Refining an antibody against a mycobacterial NAD(P)H-binding protein

An arginine stands out on one strand of the target, an NAD(P)H-binding protein from Mycobacteriales, at a site otherwise rich in acidic and small nonpolar residues. The binder is an antibody Fv. Nothing here is measured at the bench: every structure and every change in binding is a model's prediction.

Target sequence: MSTITIIGGHGKVALLAAPLLVEAGHTVRSVIRKEEQAADVEATGAQAVVADVEKLDEQGIAEVLAGSDAVVWSAGVGGGDDERTWALDRDAAIRTMDATRAAGIRRFIMVSFYGSRLVDGKFPGVEEGEGMYAYFNAKAQADDYLRIKSGLDWTVLGQS

Starting antibody: VH: QVQLVQSGAEVKKPGASVKVSCKASGYVFINYIISWVRQAPGQGIEWMGWIRALRGRTNYAQKVQGRVTMTTDRSTSTAYMDLRSLRSDDTAVYYCARGSPIIDGNRIRPSYGGVWGQGTTVTVSS VL: DVVMTQSPLSLPVTLGQPASISCRSSQSLLDSDGDNELNWFQQRPGQSPRRLIYKASYRDSGVPDRFSGSGSGTDFTLKISRVEAEDVGFYYCMQTLQYPATFGGGTKVEIK

In silico complex, binder last:
């Protein structure tokens, strides 16, 4: 039995995953931005934690993660807002990885996109100025940090 | 099912202390915050403070600071509120309430939309 | 401390008729996200308080839609569109923007 904390706990993936994890005997904490999202989360059997990790420093995120055995990153902007995509999908994700390590938690699962990788510091096949550049590169950079620099026991899950 | 069950009514003399218990069941105790409020006869509700079991972090109302101690016992999933140097105006029904943690900057506060205990009547009289 | 003032203190109502309770705060309850940190609680006779409304206007799960909240800043209202017998009891507003959290003095709703 494990305590699993899902960042982005009101997202589509998280809402589908939470009841499966609860049925498997895990305690699930779903991190949500707004209290009004708590009812949807609690209907899955998860426990709500209200926090906007984009607005927290590493210490604040460590407080969100306290008592967890594993962390799942399932947050994202979903495109259309480049500045927020860099701030959330890359910067907050990396800050959360650092907070995970600082809290003594080893297990980190990243929900990302299929084929996420960097070649010469960039996600291949998309150039600066193209509409999806921020999305692909922010996630690929966060995934690269997770694999290489985070020091965590990681898994990266690709979605198409 | 989530429940908070409080200890029974107490009658105390001025100058004594009272320790009210709040036993939780149906959820993982350390994940939530327990808030304490009180309600004097014929009066409104007064916030006293809260404790988060995870690391024993507390926040007390200034009016009762120095006279109140809130603690938890993880092994029994029980929160306690100990109020010392009792006065007649401490006569009230004392409630515990469970709340989801809300983390805002480096500050923690409880939601107040969770389950409440049934109340504990404390009467302070000579 | 933020002072919360409720009116009226006592509200006798006829079954099936509307009821309205006012709550005023000594300072604005708008937070930096534009949300009003104002809650409404119901306390039926002999029972613990139960939250009805949060953020001034959002109903909690399981709260009948005859209850509604409105207002912003310093002035807030709880309305019951058609009072039922089970609505008898005390109603309290509560602010959660500033420590210490503070409650209004309460409004007793009773059937006349």
């Amino acid at each position: 039995m494990s305590t699993i904390t899902i960042i982005g706990g009101h997202g589509k993936v998280a809402l589908l995953a939470a009841p499966l994890l609860v049925e498997a005997g895990h305690t699930v904490r779903s991190v949500i931005r707004k209290e009004e999202q708590a009812a949807d989360v609690e209907a899955t059997g998860a426990q709500a934690v209200v926090a906007d990790v984009e607005k927290l420093d590493e210490q604040g995120i460590a407080e969100v993660l306290a008592g967890s055995d594993a962390v799942v990153w399932s947050a994202g902007v979903g495109g259309g807002d480049d500045e927020r995509t860099w701030a959330l999908d890359r910067d907050a994700a990396i800050r959360t990885m650092d907070a995970t390590r600082a809290a003594g938690i080893r297990r980190f699962i990243m929900v990302s996109f299929y084929g996420s990788r960097l070649v010469d510091g960039k996600f291949p096949g998309v150039e600066e100025g193209e509409g999806m550049y921020a999305y692909f590169n922010a996630k690929a950079q966060a995934d690269d940090y997770l694999r290489i620099k985070s020091g965590l026991d990681w898994t990266v899950l690709g979605q198409s | 099912q989530v429940q908070l069950v409080q200890s029974g009514a107490e009658v105390k003399k001025p100058g004594a202390s009272v320790k009210v218990s709040c036993k939780a069941s149906g959820y993982v105790f350390i994940n939530y915050i327990i808030s304490w409020v009180r309600q004097a006869p014929g009066q409104g509700i007064e916030w006293m403070g809260w404790i988060r079991a995870l690391r024993g972090r507390t926040n007390y109302a200034q009016k009762v600071q120095g006279r109140v101690t809130m603690t938890t016992d993880r092994s029994t999933s029980t929160a306690y509120m100990d109020l010392r140097s009792l006065r007649s105006d401490d006569t009230a029904v004392y409630y515990c309430a469970r709340g989801s943690p809300i983390i805002d900057g480096n500050r923690i506060r409880p939601s107040y939309g969770g389950v409440w205990g049934q109340g504990t009547t404390v009467t302070v009289s000579s | 401390d933020v002072v919360m003032t409720q009116s009226p203190l006592s509200l006798p109502v006829t079954l099936g008729q509307p009821a309205s309770i006012s709550c005023r705060s000594s300072q604005s309850l708008l937070d930096s996200d534009g949300d009003n940190e104002l809650n409404w609680f119901q306390q039926r006779p002999g029972q613990s308080p139960r939250r009805l409304i949060y953020k001034a206007s959002y109903r909690d799960s399981g709260v009948p839609d005859r209850f509604s909240g409105s207002g912003s800043g310093t002035d807030f209202t709880l309305k019951i569109s058609r009072v039922e017998a089970e609505d008898v009891g005390f109603y309290y507003c509560m602010q959660t923007l500033q420590y210490p959290a503070t409650f209004g003095g309460g409004t007793k709703v009773e059937i006349k």

Numbering is sequential along each chain. Antibody residues are marked heavy-chain or light-chain, and unmarked residues belong to the target. Initially, heavy-chain Pro101 and Ile103 in CDR-H3 form backbone hydrogen bonds with the target strand at Val50. CDR-H1 lies near Arg29 and Gln47, CDR-H2 near Glu63 and Ala66, and the light chain reaches Glu35, Glu36 and Lys55. Each design is made from, and compared with, the best so far, called the parent.

With heavy-chain R57K and N106H, the antibody is predicted to bind more avidly than the parent. In CDR-H3, the asparagine hydrogen-bonds to the backbone of Gly60, whereas the histidine hydrogen-bonds to Asp57 and rests against Asp57 and Gln59. The CDR-H2 arginine only grazes Glu63, and the lysine makes no lasting contact. The histidine is thus the likelier source of the gain, though it is not tested alone. Both replacements are kept.

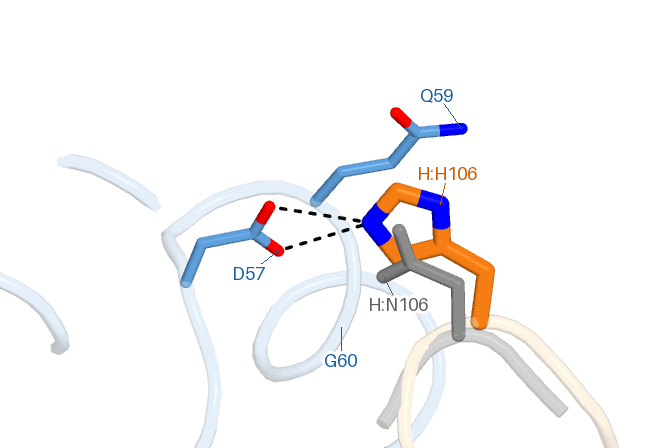
Heavy-chain N106H near Asp57, Gln59 and Gly60, with the old side chain gray, the new one orange and target residues blue. Only one of the repeated predictions is pictured each time, with dashes for its possible hydrogen bonds; the text follows the consensus of the predictions, so the two can differ.

After heavy-chain N31Y and P101Y, predicted binding is sharply reduced. In the parent, the CDR-H1 asparagine lies against Arg29 and Gln47, while the proline covers Val49 and pairs with the Val50 backbone. The new design has no reliable modelled pose, so neither tyrosine can be singled out. It is discarded.

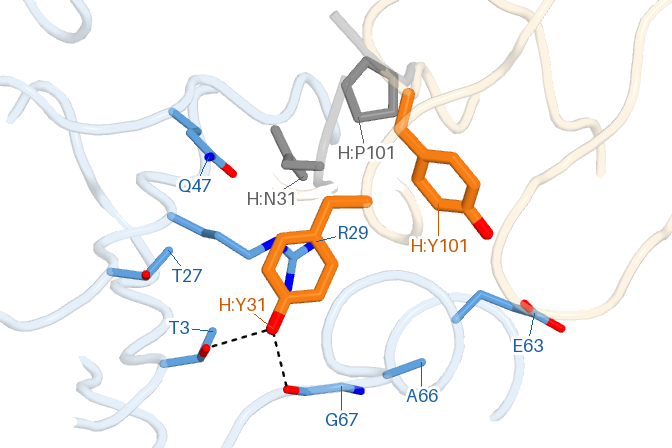
Heavy-chain N31Y and P101Y with Thr27, Arg29, Gln47 and Glu63.

Heavy-chain Y32F with L54F leaves predicted affinity far below the parent's. Without its hydroxyl, the CDR-H1 ring still touches Gln47 but loses hydrogen bonds to Glu42 and the Ala48 backbone. In CDR-H2, phenylalanine extends the leucine's contact with Ala66 to Gly67. Salt bridges form elsewhere, but the one from heavy-chain Arg98 to Glu42 disappears, as does packing on Val49. The larger ring may shift the fit. The parent stays.

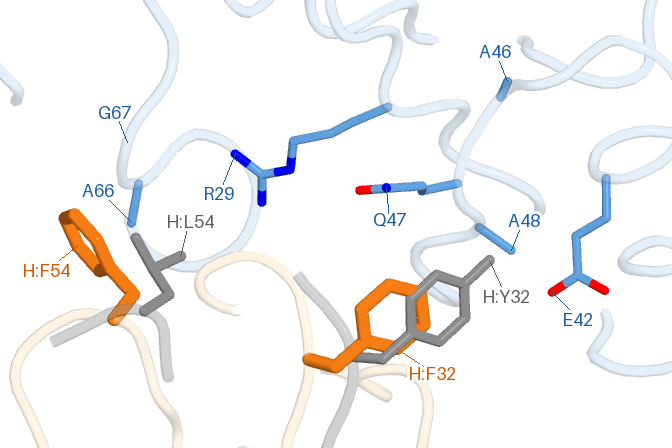
Heavy-chain Y32F and L54F with Glu42, Gln47, Ala48, Ala66 and Gly67.

The computed outcome of heavy-chain L54R is a large loss of binding. Leucine's nonpolar contact with Ala66 gives way to a positive charge close to Arg29. Repulsion and lost packing probably outweigh a salt bridge gained between heavy-chain Arg52 and Glu63. Leucine is retained.

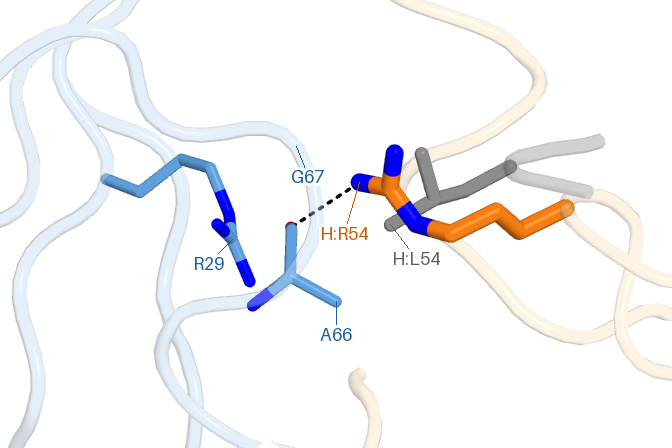
Heavy-chain L54R beside Arg29, Ala66 and Gly67.

With heavy-chain N31S and L54F, the complex is expected to form less readily. Serine hydrogen-bonds to Gln47 but gives up the asparagine's packing there and on Arg29. Phenylalanine again spans Ala66 and Gly67, and again Glu42 loses its bonds to heavy-chain Tyr32 and Arg98. The recurrence casts suspicion on the phenylalanine without isolating it. Neither replacement is kept.

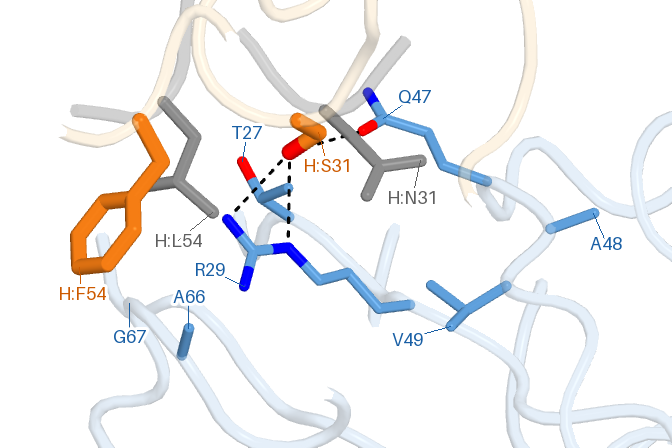
Heavy-chain N31S and L54F with Arg29, Gln47, Ala66 and Gly67.

The antibody with heavy-chain S100I should, by the model, bind more avidly than the parent. Both side chains sit against Ala48 in the strand that CDR-H3 follows, so no new partner explains the gain. Isoleucine plausibly buries this nonpolar surface better than a small, polar serine. This design becomes the parent.

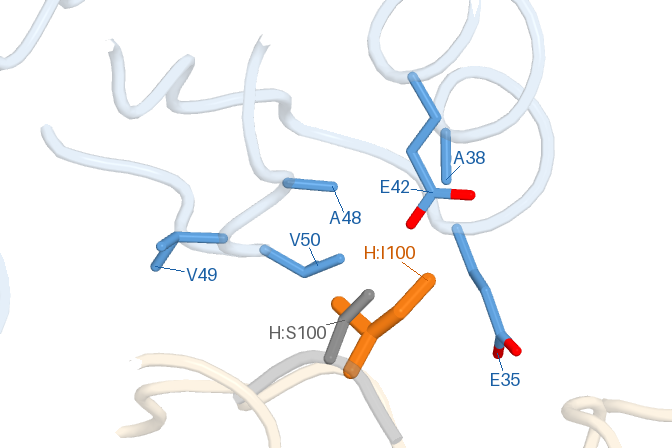
Heavy-chain S100I near Ala48, Val49 and Val50.

Following heavy-chain N31L, modelled binding is reduced. In this parent the asparagine hydrogen-bonds to Arg29 and lies against it and Gln47. Leucine keeps only the Gln47 contact, apparently surrendering Arg29 with nothing in exchange, and is dropped.

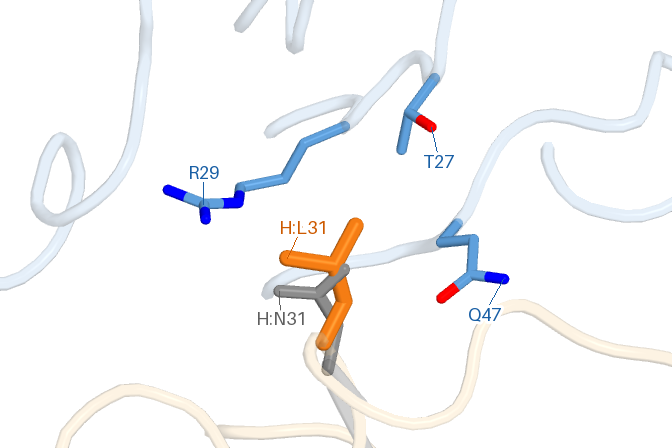
Heavy-chain N31L with Thr27, Arg29 and Gln47.

Heavy-chain V28L with D104M roughly retains the parent's predicted affinity. The longer CDR-H1 side chain reaches Thr27 as well as Gln47, to no evident benefit. In CDR-H3, aspartate and methionine alike only skim Leu56. The parent is unchanged.

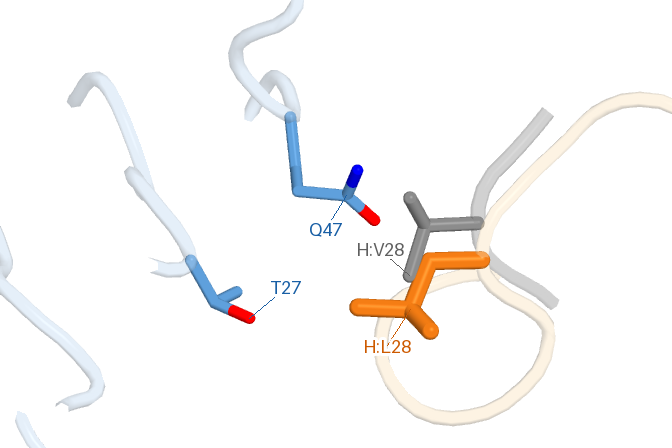
Heavy-chain V28L beside Thr27 and Gln47.

The predicted outcome of heavy-chain N31F is no real change in binding. The ring gives up the hydrogen bond to Arg29 and the packing on Gln47, but spreads across Thr3, Thr27, Arg29 and Gly67. Its broad face may repay the lost bond in a way leucine cannot. The parent keeps its asparagine.

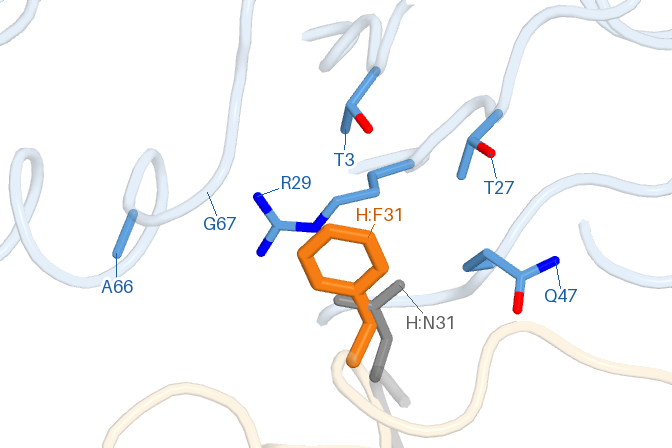
Heavy-chain N31F with Thr3, Thr27, Arg29 and Gly67.

When heavy-chain N31F is combined with R52Y, the complex is predicted to form more readily. The phenylalanine covers Thr3, Thr27, Arg29 and Gln47. In CDR-H2, an arginine close to the like charge of Arg29 becomes a tyrosine that hydrogen-bonds to it. Since N31F alone is neutral, the gain points to the tyrosine, perhaps in concert with the phenylalanine: it removes a repulsion and gives Arg29 a new polar partner. Both are carried forward.

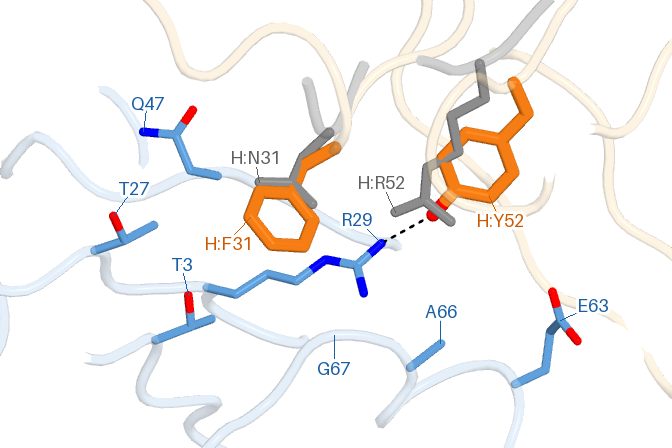
Heavy-chain N31F and R52Y with Thr3, Thr27, Arg29 and Gln47.

With heavy-chain K57H and D104Y, the antibody is expected to bind about as avidly as the parent. Old and new side chains merely brush Glu63 and Leu56, respectively, so their chemistry probably matters little. Neither replacement is adopted.

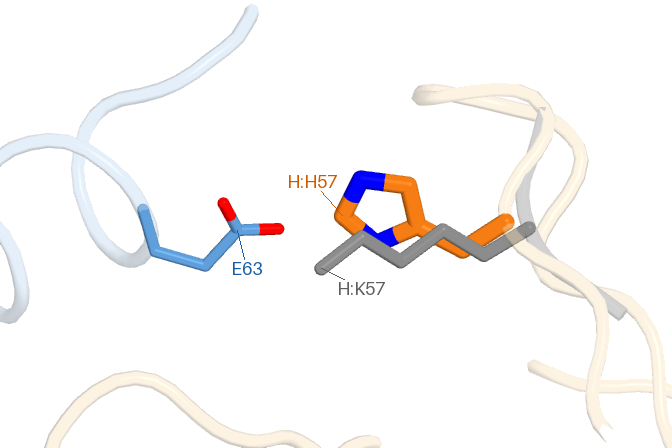
Heavy-chain K57H near Glu63.

After heavy-chain I103H and G105Q, computed binding is essentially unchanged. Histidine preserves the isoleucine's backbone bond to Val50 and its packing on Glu63 and Val64, though not on Ala51. Glutamine, like the glycine before it, stays at the fringe near Leu56 and Gly60. Heavy-chain Arg55 loses its salt bridge to Glu63, which suggests that bridge is dispensable. The parent stands.

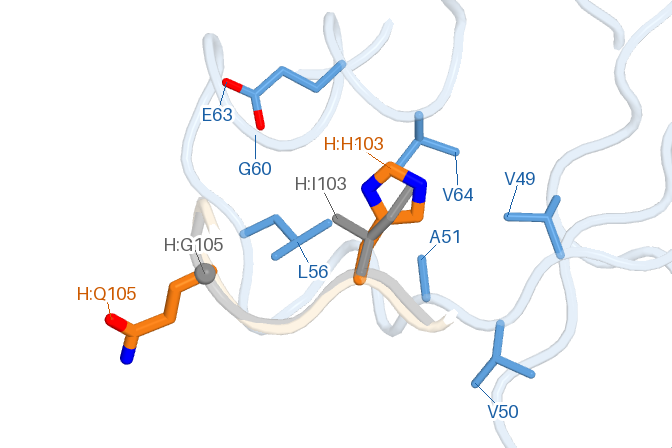
Heavy-chain I103H and G105Q with Val50, Ala51, Gly60, Glu63 and Val64.

Heavy-chain Y32D with P101T leaves predicted affinity near the parent's. Aspartate trades the tyrosine's bonds to Glu42 and Ala48 for one to Gln47. Threonine loses the proline's contact with Val49 but keeps the backbone bond to Val50. Heavy-chain Tyr52 also releases Arg29. CDR-H1 finds other packing, but the contacts do not fully explain why so much loss is tolerated. The design is not taken forward.

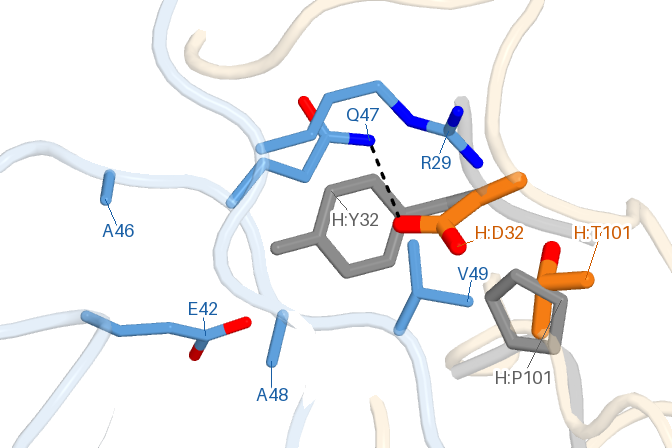
Heavy-chain Y32D and P101T with Glu42, Gln47, Ala48 and Val49.

The modelled outcome of heavy-chain I102T and I103P is a severe loss of binding, with no dependable pose. In the parent, the first isoleucine rests on Val50, while the second bonds to its backbone and covers Ala51, Glu63 and Val64. Proline lacks an amide hydrogen and constrains the chain, so it may break the strand pairing that histidine preserves. The more polar threonine may also contribute. Both are rejected.

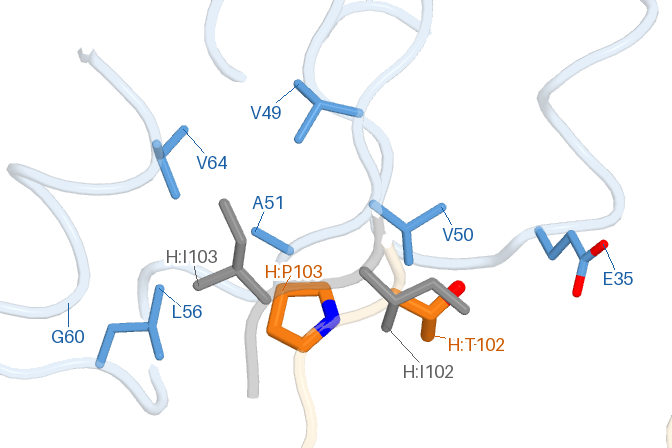
Heavy-chain I102T and I103P, laid onto the parent's pose, near Val50, Ala51 and Val64.

With heavy-chain F31R and light-chain Y54W, the complex is predicted to form far less readily. Arginine hydrogen-bonds to Thr3 and still touches Thr27 and Gln47, but abandons the ring's contact with Arg29, which also loses its bond to heavy-chain Tyr52. The framework tryptophan extends the tyrosine's packing from Glu36 to Glu35. Positive charge in the Arg29 region is the likelier cause, although the replacements are not separated. The parent is retained.

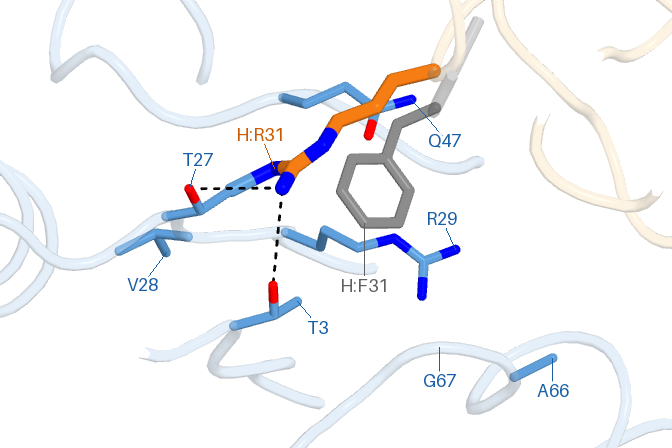
Heavy-chain F31R with target residues Thr3, Thr27, Arg29 and Gln47.

The best design overall carries heavy-chain N31F, R52Y, R57K, S100I and N106H. It has a confidently modelled interface and is predicted to bind far better than the starting antibody.

Final antibody: VH: QVQLVQSGAEVKKPGASVKVSCKASGYVFIFYIISWVRQAPGQGIEWMGWIYALRGKTNYAQKVQGRVTMTTDRSTSTAYMDLRSLRSDDTAVYYCARGIPIIDGHRIRPSYGGVWGQGTTVTVSS VL: DVVMTQSPLSLPVTLGQPASISCRSSQSLLDSDGDNELNWFQQRPGQSPRRLIYKASYRDSGVPDRFSGSGSGTDFTLKISRVEAEDVGFYYCMQTLQYPATFGGGTKVEIK

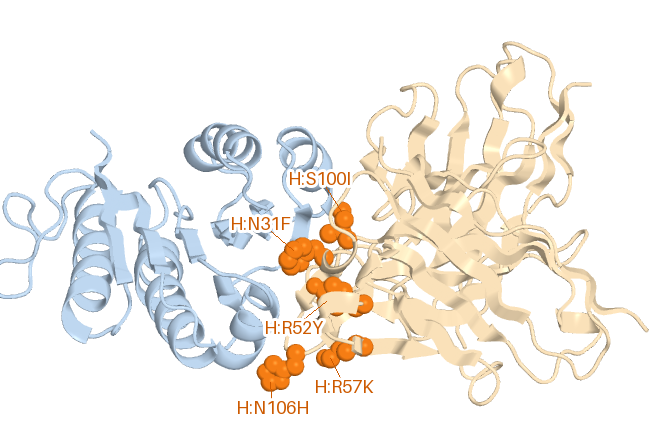
The final complex, with the target pale blue, the antibody pale orange and side chains that differ from the start as orange spheres.

Against this target, the predictions favor a CDR-H3 that pairs with the Val50 backbone through heavy-chain positions 101 and 103, with isoleucine at heavy-chain 100 covering Ala48 and Val49. Histidine at heavy-chain 106 appears to suit Asp57 and Gln59. Around Arg29 they favor neutral side chains: in the heavy chain, phenylalanine at 31 together with tyrosine at 52, and leucine at 54 against Ala66. Salt bridges from heavy-chain Arg98 to Glu42, light-chain Asp33 to Lys55 and light-chain Arg51 to Glu35 complete the modelled interface, though these residues are never varied. Heavy-chain positions 28, 57, 104 and 105 appear tolerant. The predictions argue against positive charge near Arg29, leucine at heavy-chain 31 and, less certainly, an aromatic ring at heavy-chain 54 or proline at heavy-chain 103.